Biochemist: The target is a Hyphomicrobiales protein with a putative pyridoxamine 5'-phosphate oxidase domain: MPRASHPHTPDDDLAAHRAYSATLNTPRVLTPELEAFCQSGVSVIVGVCRRGETPIAGLGCGCRLRPDGRMRLLLARAGNEALLAAVDAGARISVTFSQPVTHRSIQVKGSEAVVTAADDEDREEAVRQSQGVLRELVEVDYPAAFAEAYCRVNPQIIVGVDFTLDAAFVQTPGPGAGAEMTP

The starting design is a 70-residue minibinder: MLTKKNKRFIIVLAKIFKRAAKGSGAESPEDVANMKLGGLERNLDQEKFTEEERAFAEEFLAFLKEQIAK

A model of the two together, with the target as the first chain:
Amino acid sequence: MPRASHPHTPDDDLAAHRAYSATLNTPRVLTPELEAFCQSGVSVIVGVCRRGETPIAGLGCGCRLRPDGRMRLLLARAGNEALLAAVDAGARISVTFSQPVTHRSIQVKGSEAVVTAADDEDREEAVRQSQGVLRELVEVDYPAAFAEAYCRVNPQIIVGVDFTLDAAFVQTPGPGAGAEMTP
Amino acid sequence: MLTKKNKRFIIVLAKIFKRAAKGSGAESPEDVANMKLGGLERNLDQEKFTEEERAFAEEFLAFLKEQIAK
């Protein structure tokens, strides 16, 4: 399968989303291609904020799309205690996925976020997806030791945050960045 | 030392952190600029780096925080 001949611009992702949505009776927030992108070797940045409080951003280890259509964000409990406490207190959540080599970026906003236990497949996926990020960082000239630290996953401390996908936005730098992906 | 490619990635990463804060409902630019960086700092602080690798990680975090505060 040859590589795409051009980087994904914001307009490319918006157009592909519209084209896929036009084939469906019930629109989806993410297309299958975007679901694959989110579950590939991309950086996962989570943000939570309770009303009137300072926002907390964290580094995720990956994600999985649940059969019920909710997303499970995967992240380490250690170092993210304040973020997880905010989720337990009902904070709104956003998750941004960004490929280091291309800067292609997609953000989702979510509601009804719940901290949950990770299963064995979640732990395996967190490791696999983080190793993909590691390879991307080395490609952009990060020292391997640093990239390993950035991407380190201890599978035994991974938890999930399950949430309802409310909206997706293209965040790839360039004209059109920030636009909502609508059917 | 940070290369030009490293700095470009960090600039993009800082924008992504800020967009994550905004997307989760942050109400002011000051709150976004002052956001807390979850486990990233802890992960890098706990690593057994050589002196040179530690200096690189410190430079990375300093540049990232500088970009977030803009």
């Amino acid at each position: 399968m040859p590589r795409a001949s051009h980087p994904h611009t914001p307009d490319d992702d918006l157009a592909a989303h519209r084209a896929y949505s036009a084939t469906l009776n019930t629109p989806r927030v993410l297309t299958p291609e975007l679901e694959a992108f989110c579950q590939s070797g991309v950086s996962v940045i989570v943000g939570v904020c309770r009303r009137g409080e300072t926002p907390i951003a964290g580094l995720g280890c990956g994600c999985r799309l649940r059969p019920d259509g909710r997303m499970r964000l995967l992240l380490a409990r250690a170092g993210n205690e304040a973020l997880l406490a905010a989720v337990d207190a009902g904070a709104r959540i956003s998750v941004t996925f960004s490929q280091p080599v291309t800067h292609r970026s997609i953000q989702v906003k979510g509601s009804e976020a719940v901290v949950t236990a990770a299963d064995d497949e979640d732990r395996e996926e967190a490791v696999r997806q983080s190793q993909g990020v590691l390879r991307e960082l080395v490609e952009v000239d990060y020292p391997a030791a640093f990239a390993e630290a950035y991407c380190r996953v201890n599978p035994q401390i991974i938890v999930g945050v399950d949430f309802t996908l409310d909206a997706a936005f293209v965040q790839t730098p360039g004209p059109g960045a920030g636009a909502e992906m609508t059917p | 030392m940070l290369t030009k490619k490293n700095k470009r990635f960090i600039i993009v990463l800082a924008k992504i952190f800020k967009r994550a804060a905004k997307g989760s409902g942050a109400e002011s630019p000051e709150d976004v600029a002052n956001m807390k960086l979850g486990g990233l700092e802890r992960n890098l602080d706990q690593e057994k780096f050589t002196e040179e690798e530690r200096a690189f990680a410190e430079e990375f975090l300093a540049f990232l925080k500088e970009q977030i505060a803009k």

Where does it sit?

Structural biologist: Binder helix 1 lies across the target's strands around I45 and T96. A binder loop pairs with the backbone of target P55 and A57, while helices 3 and 4 cover target F146, A149 and Y150. These structures and all effects on binding are computed, not measured.

Biochemist: Take A21V/R42Y. A21 in helix 1 touches target P55, and R42 in helix 3 grazes target A78, G79 and E81. Is the predicted effect on affinity enhancing, neutral or detrimental?

Structural biologist: Enhancing, so this becomes the baseline for further substitutions. V21 reaches target A57 as well as P55, and Y42 rests on A78 and G79. Fuller packing at either position could explain it.

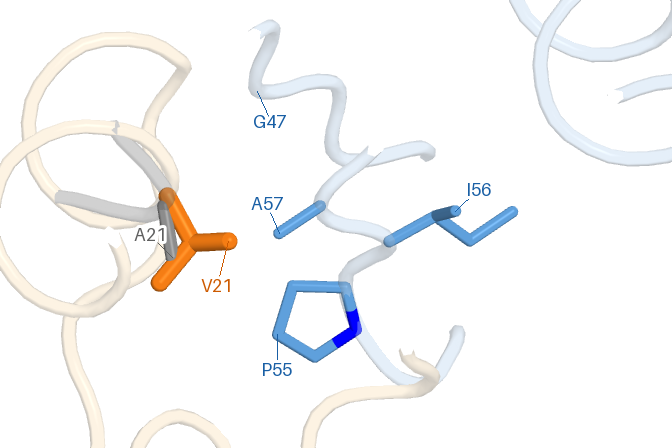
A21V near target P55 and A57, with the old side chain gray, the new one orange and target residues blue. These views use one predicted model apiece and draw its polar contacts as dashes; the description keeps to bonds found in a majority of the models.

Biochemist: In helix 1, R19 hydrogen-bonds to target Q107 and Q171, and S24 to the backbone of target V48 and C49. Does R19D/S24A lose affinity?

Structural biologist: No, it gains predicted affinity and becomes the baseline. D19 keeps the backbone bond to Q107 and still touches Q171, while A24 nestles against target G47, V48 and I93. Side-chain hydrogen bonds disappear at both positions, so perhaps they poorly repay the cost of shedding water.

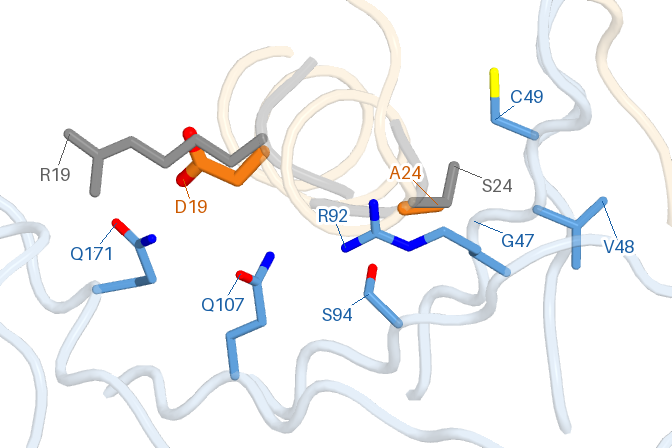
R19D/S24A with target G47, V48, C49, Q107 and Q171.

Biochemist: Y42 lies on target A78 and G79. Would the reversal Y42R be a gain or a loss for binding?

Structural biologist: Neither, as modelled, so Y42 stays. Arginine now covers the same residues, which suggests that V21 accounts for the earlier gain.

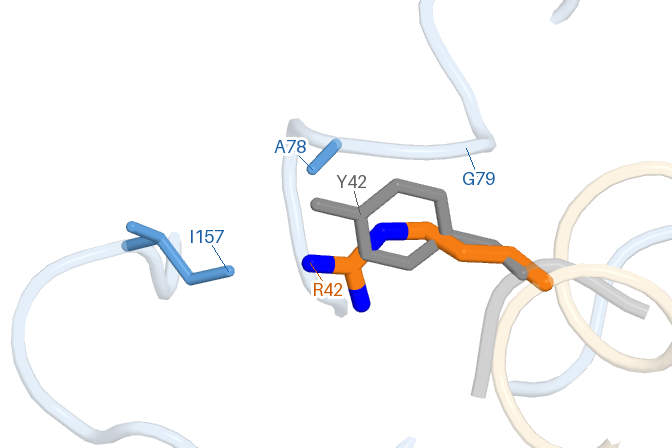
Y42R beside target A78 and G79.

Biochemist: Loop residue E47 touches target A149 and forms a salt bridge with R152. How does E47G affect affinity?

Structural biologist: No discernible effect is predicted, and the baseline stands. Glycine hardly reaches either partner. The bridge seems dispensable, as is common where water competes for charges.

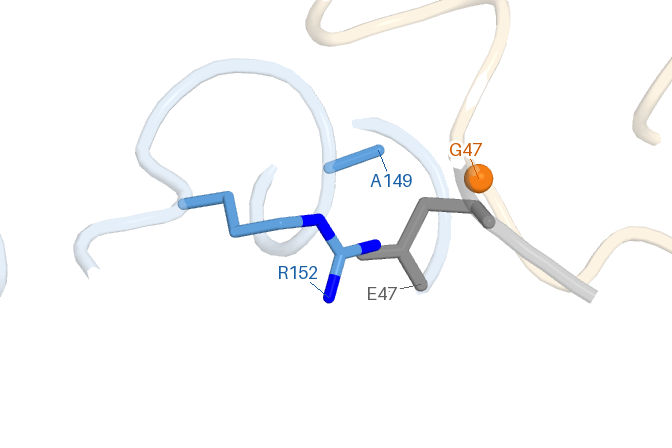
E47G beside target A149 and R152.

Biochemist: A24 meets target G47, V48 and I93, and loop residue F49 meets target A149. How would you classify A24G/F49L?

Structural biologist: Neutral in the prediction, so it isn't kept. G24 trades packing for a backbone bond with target C49, and L49 only brushes A145 and A149. Neither original side chain appears essential.

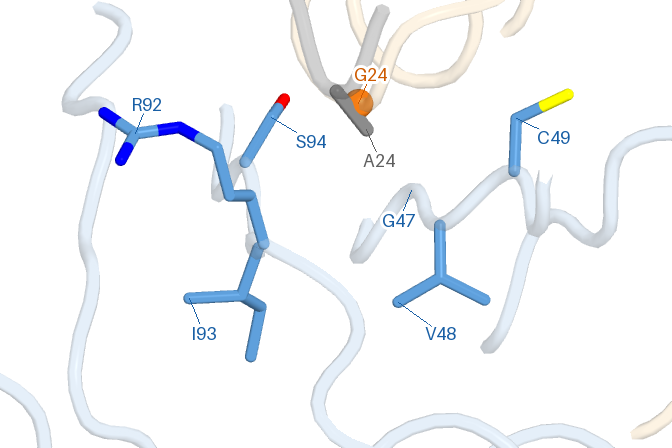
A24G among target G47, V48, C49 and I93.

Biochemist: Y42 covers target A78 and G79, and E53 in helix 4 touches target A145. Does the Y42F/E53G mutant lose affinity?

Structural biologist: No, predicted affinity is preserved, with no change of baseline. F42 packs as tyrosine does, G53 has no lasting contact, and binder F49 picks up target F146. The hydroxyl and the glutamate probably contribute little.

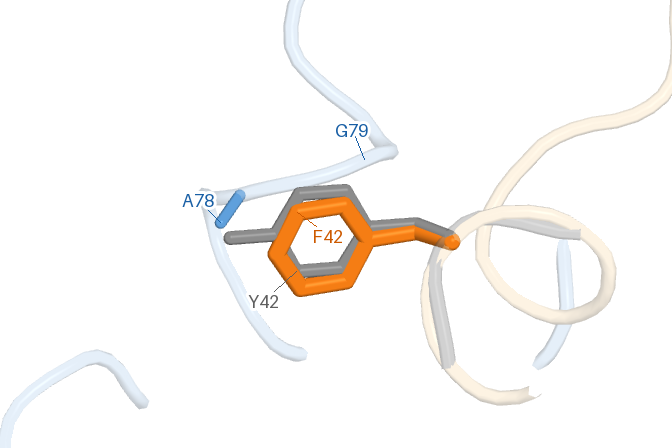
Y42F against target A78 and G79.

Biochemist: D19 contacts target Q107 and Q171, while F56 in helix 4 sits on target Y142, P143 and F146. Is D19R/F56L a gain or a loss?

Structural biologist: Neither is predicted, so the baseline holds. R19 recovers a hydrogen bond to Q171, and L56 lets go of Y142. Tolerance of arginine points toward S24A as the earlier benefit, though the accompanying substitution clouds that inference.

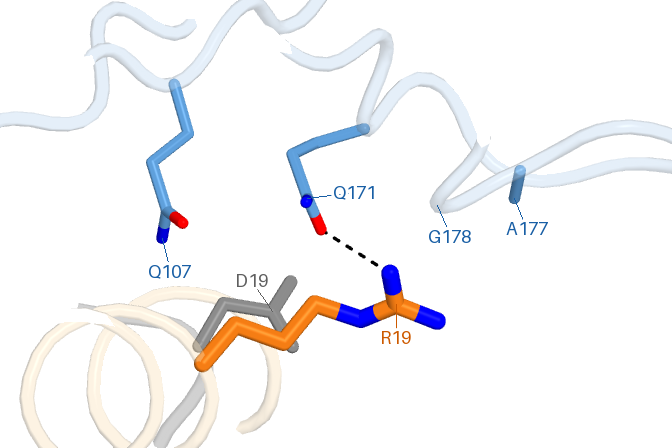
D19R near target Q107 and Q171.

Biochemist: I16 in helix 1 presses against target I45, T96 and S98. How do you evaluate I16A?

Structural biologist: Predicted affinity increases, making this the baseline. A16 gives up S98 but keeps I45 and T96, and its backbone now hydrogen-bonds to T96. A smaller side chain may let the helix settle against the strands.

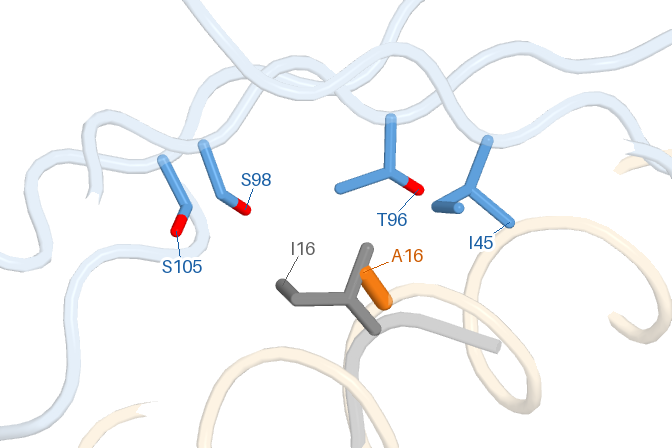
I16A facing target I45, T96 and S98.

Biochemist: N6 in helix 1 hydrogen-bonds to target V140, D141 and Y142, and binder A57 in helix 4 touches target F146. Is N6Q/A57I enhancing, neutral or detrimental?

Structural biologist: Neutral by prediction, and not carried forward. Q6 loses the V140 bond, and I57 still meets F146. Binder T3 gains a bond to target D141 while binder G38 loses one to target A57, so the changes may cancel.

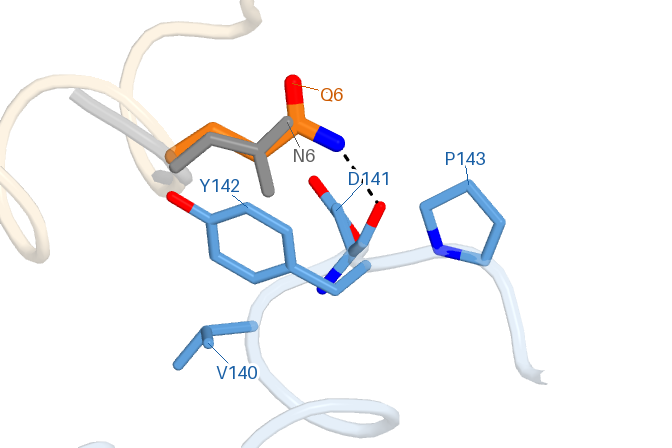
N6Q beside target V140, D141 and Y142.

Biochemist: R8 in helix 1 only skims target H103. Does R8V lose affinity?

Structural biologist: No, modelled affinity is preserved, and R8 stays. Valine makes fuller contact with H103, but this seems a peripheral spot with little to offer.

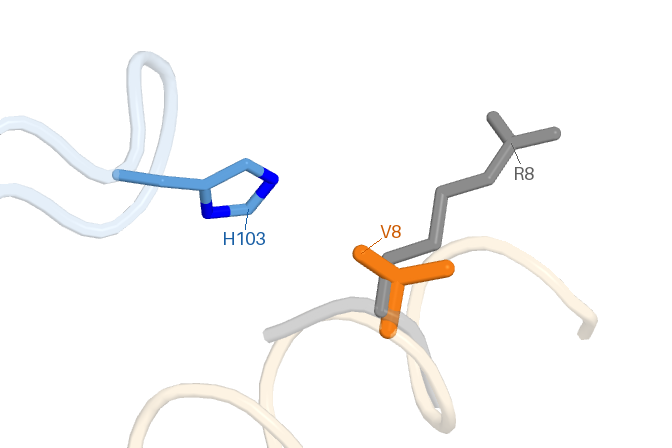
R8V next to target H103.

Biochemist: F17 in helix 1 covers target I45 and A57. Would F17M be a gain or a loss?

Structural biologist: Neither is expected, so F17 remains. Methionine reaches both residues, suggesting that a flexible hydrophobic chain can stand in for the ring.

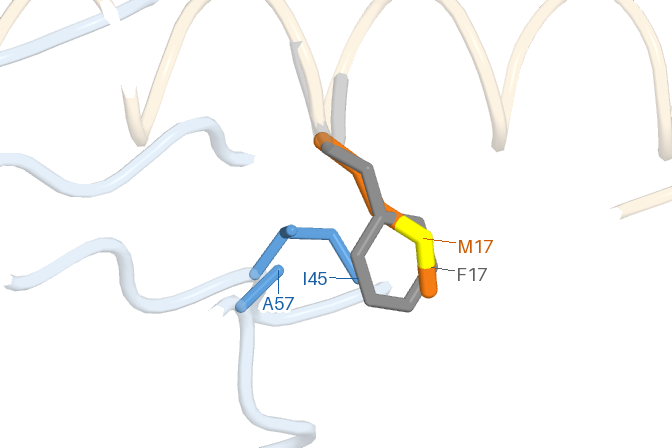
F17M over target I45 and A57.

Biochemist: Loop residue M35 leans on target P55, and N43 in helix 3 hydrogen-bonds to the backbone of target Y150. What does M35Y/N43F do to affinity?

Structural biologist: Predicted affinity decreases, and the mutant is dropped. Y35 adds target A57, and F43 swaps the hydrogen bond for packing on A149 and Y150. Elsewhere, binder N6 loses bonds to target V140 and Y142, and binder L40 leaves target L59. Either ring, or both, may shift the binder's seating.

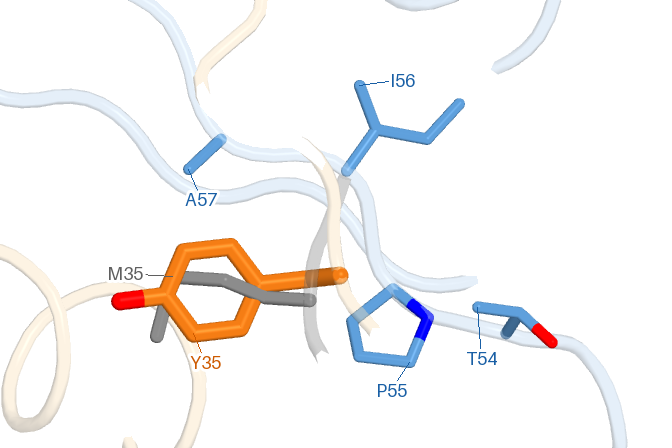
M35Y near target P55 and A57.

Biochemist: In helix 1, F9 contacts target P100, L137 and Y142, and A20 contacts target I45. How would you classify F9W/A20T?

Structural biologist: As neutral for computed affinity, leaving the baseline unchanged. W9 adds target S43 and T20 bonds to target S94 and T96, but binder A16 loses its T96 bond. The new contacts may simply replace old ones.

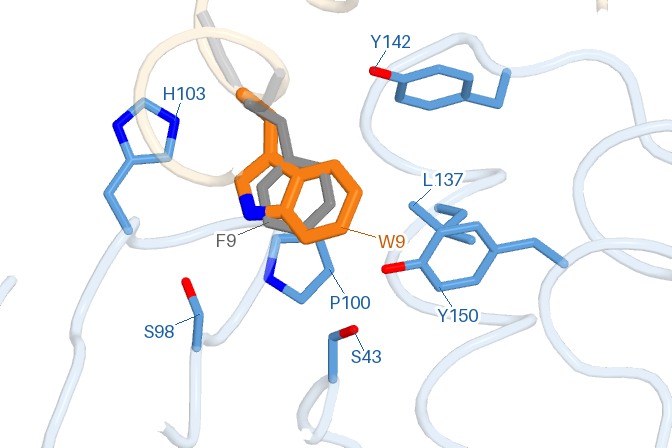
F9W among target S43, P100, L137 and Y142.

Biochemist: R8 grazes target H103, and V21 rests on target P55. Does R8Y/V21W lose affinity?

Structural biologist: Yes, a loss is predicted, so neither substitution is kept. Y8 lies against H103 and W21 against P55, but binder M35 loses its packing on P55, K36 its backbone bond there, and A16 its bond to target T96. Tryptophan plausibly crowds the binder loop, although Y8 could share the blame.

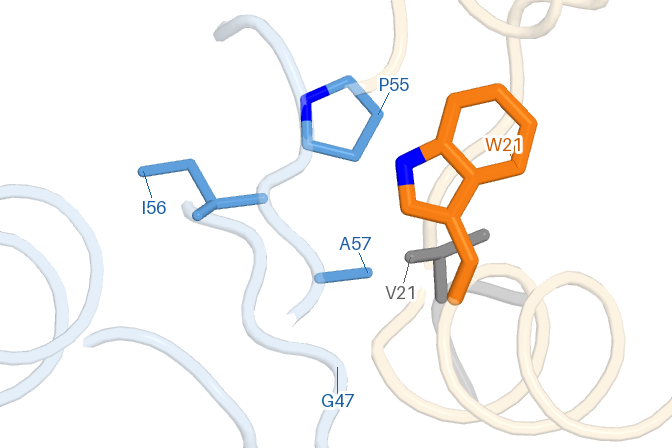
V21W beside target G47, P55, I56 and A57.

Biochemist: Loop residue G25 scarcely reaches target C49, and D31 in helix 2 touches target P55. Is G25Q/D31R a gain or a loss?

Structural biologist: Neither one in the prediction, so the baseline stands. Q25 meets target R92, while R31 leaves P55 to bond with the backbone of target G52 and E53. That looks like an even exchange.

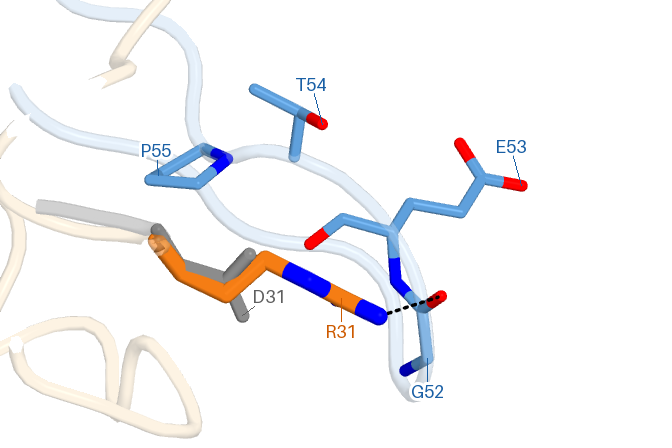
D31R with target G52, E53 and P55.

Biochemist: L13 in helix 1 touches target I45, and N43 bonds to the backbone of target Y150. How do you evaluate L13Q/N43I?

Structural biologist: There is no discernible effect on predicted affinity, and it isn't adopted. Q13 hydrogen-bonds to target Y142 and Y150, perhaps offsetting lost packing. I43 makes little contact, so losing the N43 bond alone probably doesn't explain the M35Y/N43F result.

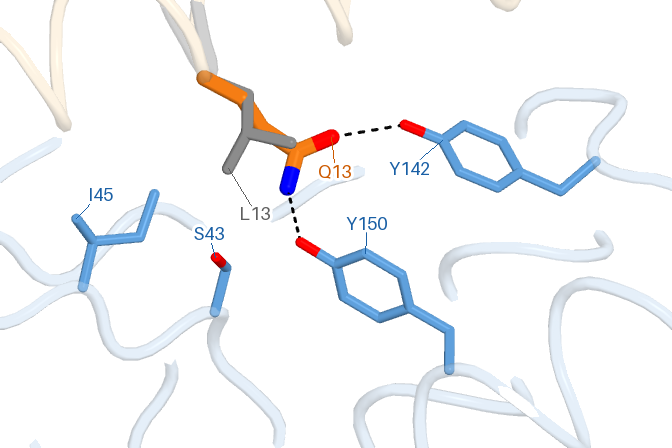
L13Q among target I45, Y142 and Y150.

Biochemist: Which design comes out best overall?

Structural biologist: The one carrying I16A/R19D/A21V/S24A/R42Y. Its interface is confidently modelled, and its predicted binding is far better than the starting design's: MLTKKNKRFIIVLAKAFKDAVKGAGAESPEDVANMKLGGLEYNLDQEKFTEEERAFAEEFLAFLKEQIAK

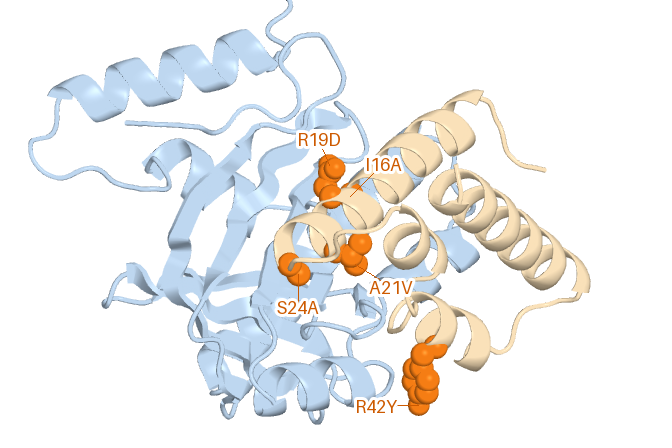
The final complex, with the target pale blue, the binder pale orange and side chains that differ from the start as orange spheres.

Biochemist: So what does this target want from a binder?

Structural biologist: The predictions favor compact side chains where helix 1 crosses the target's strands. The clearest case is alanine at 16, against target I45 and T96. Less direct evidence supports valine at 21 by target P55 and alanine or glycine at 24.

Around these, the best design has hydrophobic F9, L13 and F17 along helix 1, and L40, L44, F56 and F60 over the patch formed by target Y142, F146 and Y150. Binder N6 bonds to target V140 through Y142, and the backbone of binder K36, G38 and G39 pairs with target P55, A57 and G79. Several of these positions are never varied, so their importance is inferred from structure alone.

Binder positions 19, 42, 47 and 53 are permissive, and 9, 17 and 56 accept another hydrophobic residue. The predictions disfavor the aromatic pairs R8Y/V21W and M35Y/N43F, each of which puts a large ring beside target P55 and costs hydrogen bonds elsewhere. They favor a close fit that preserves those bonds over extra bulk.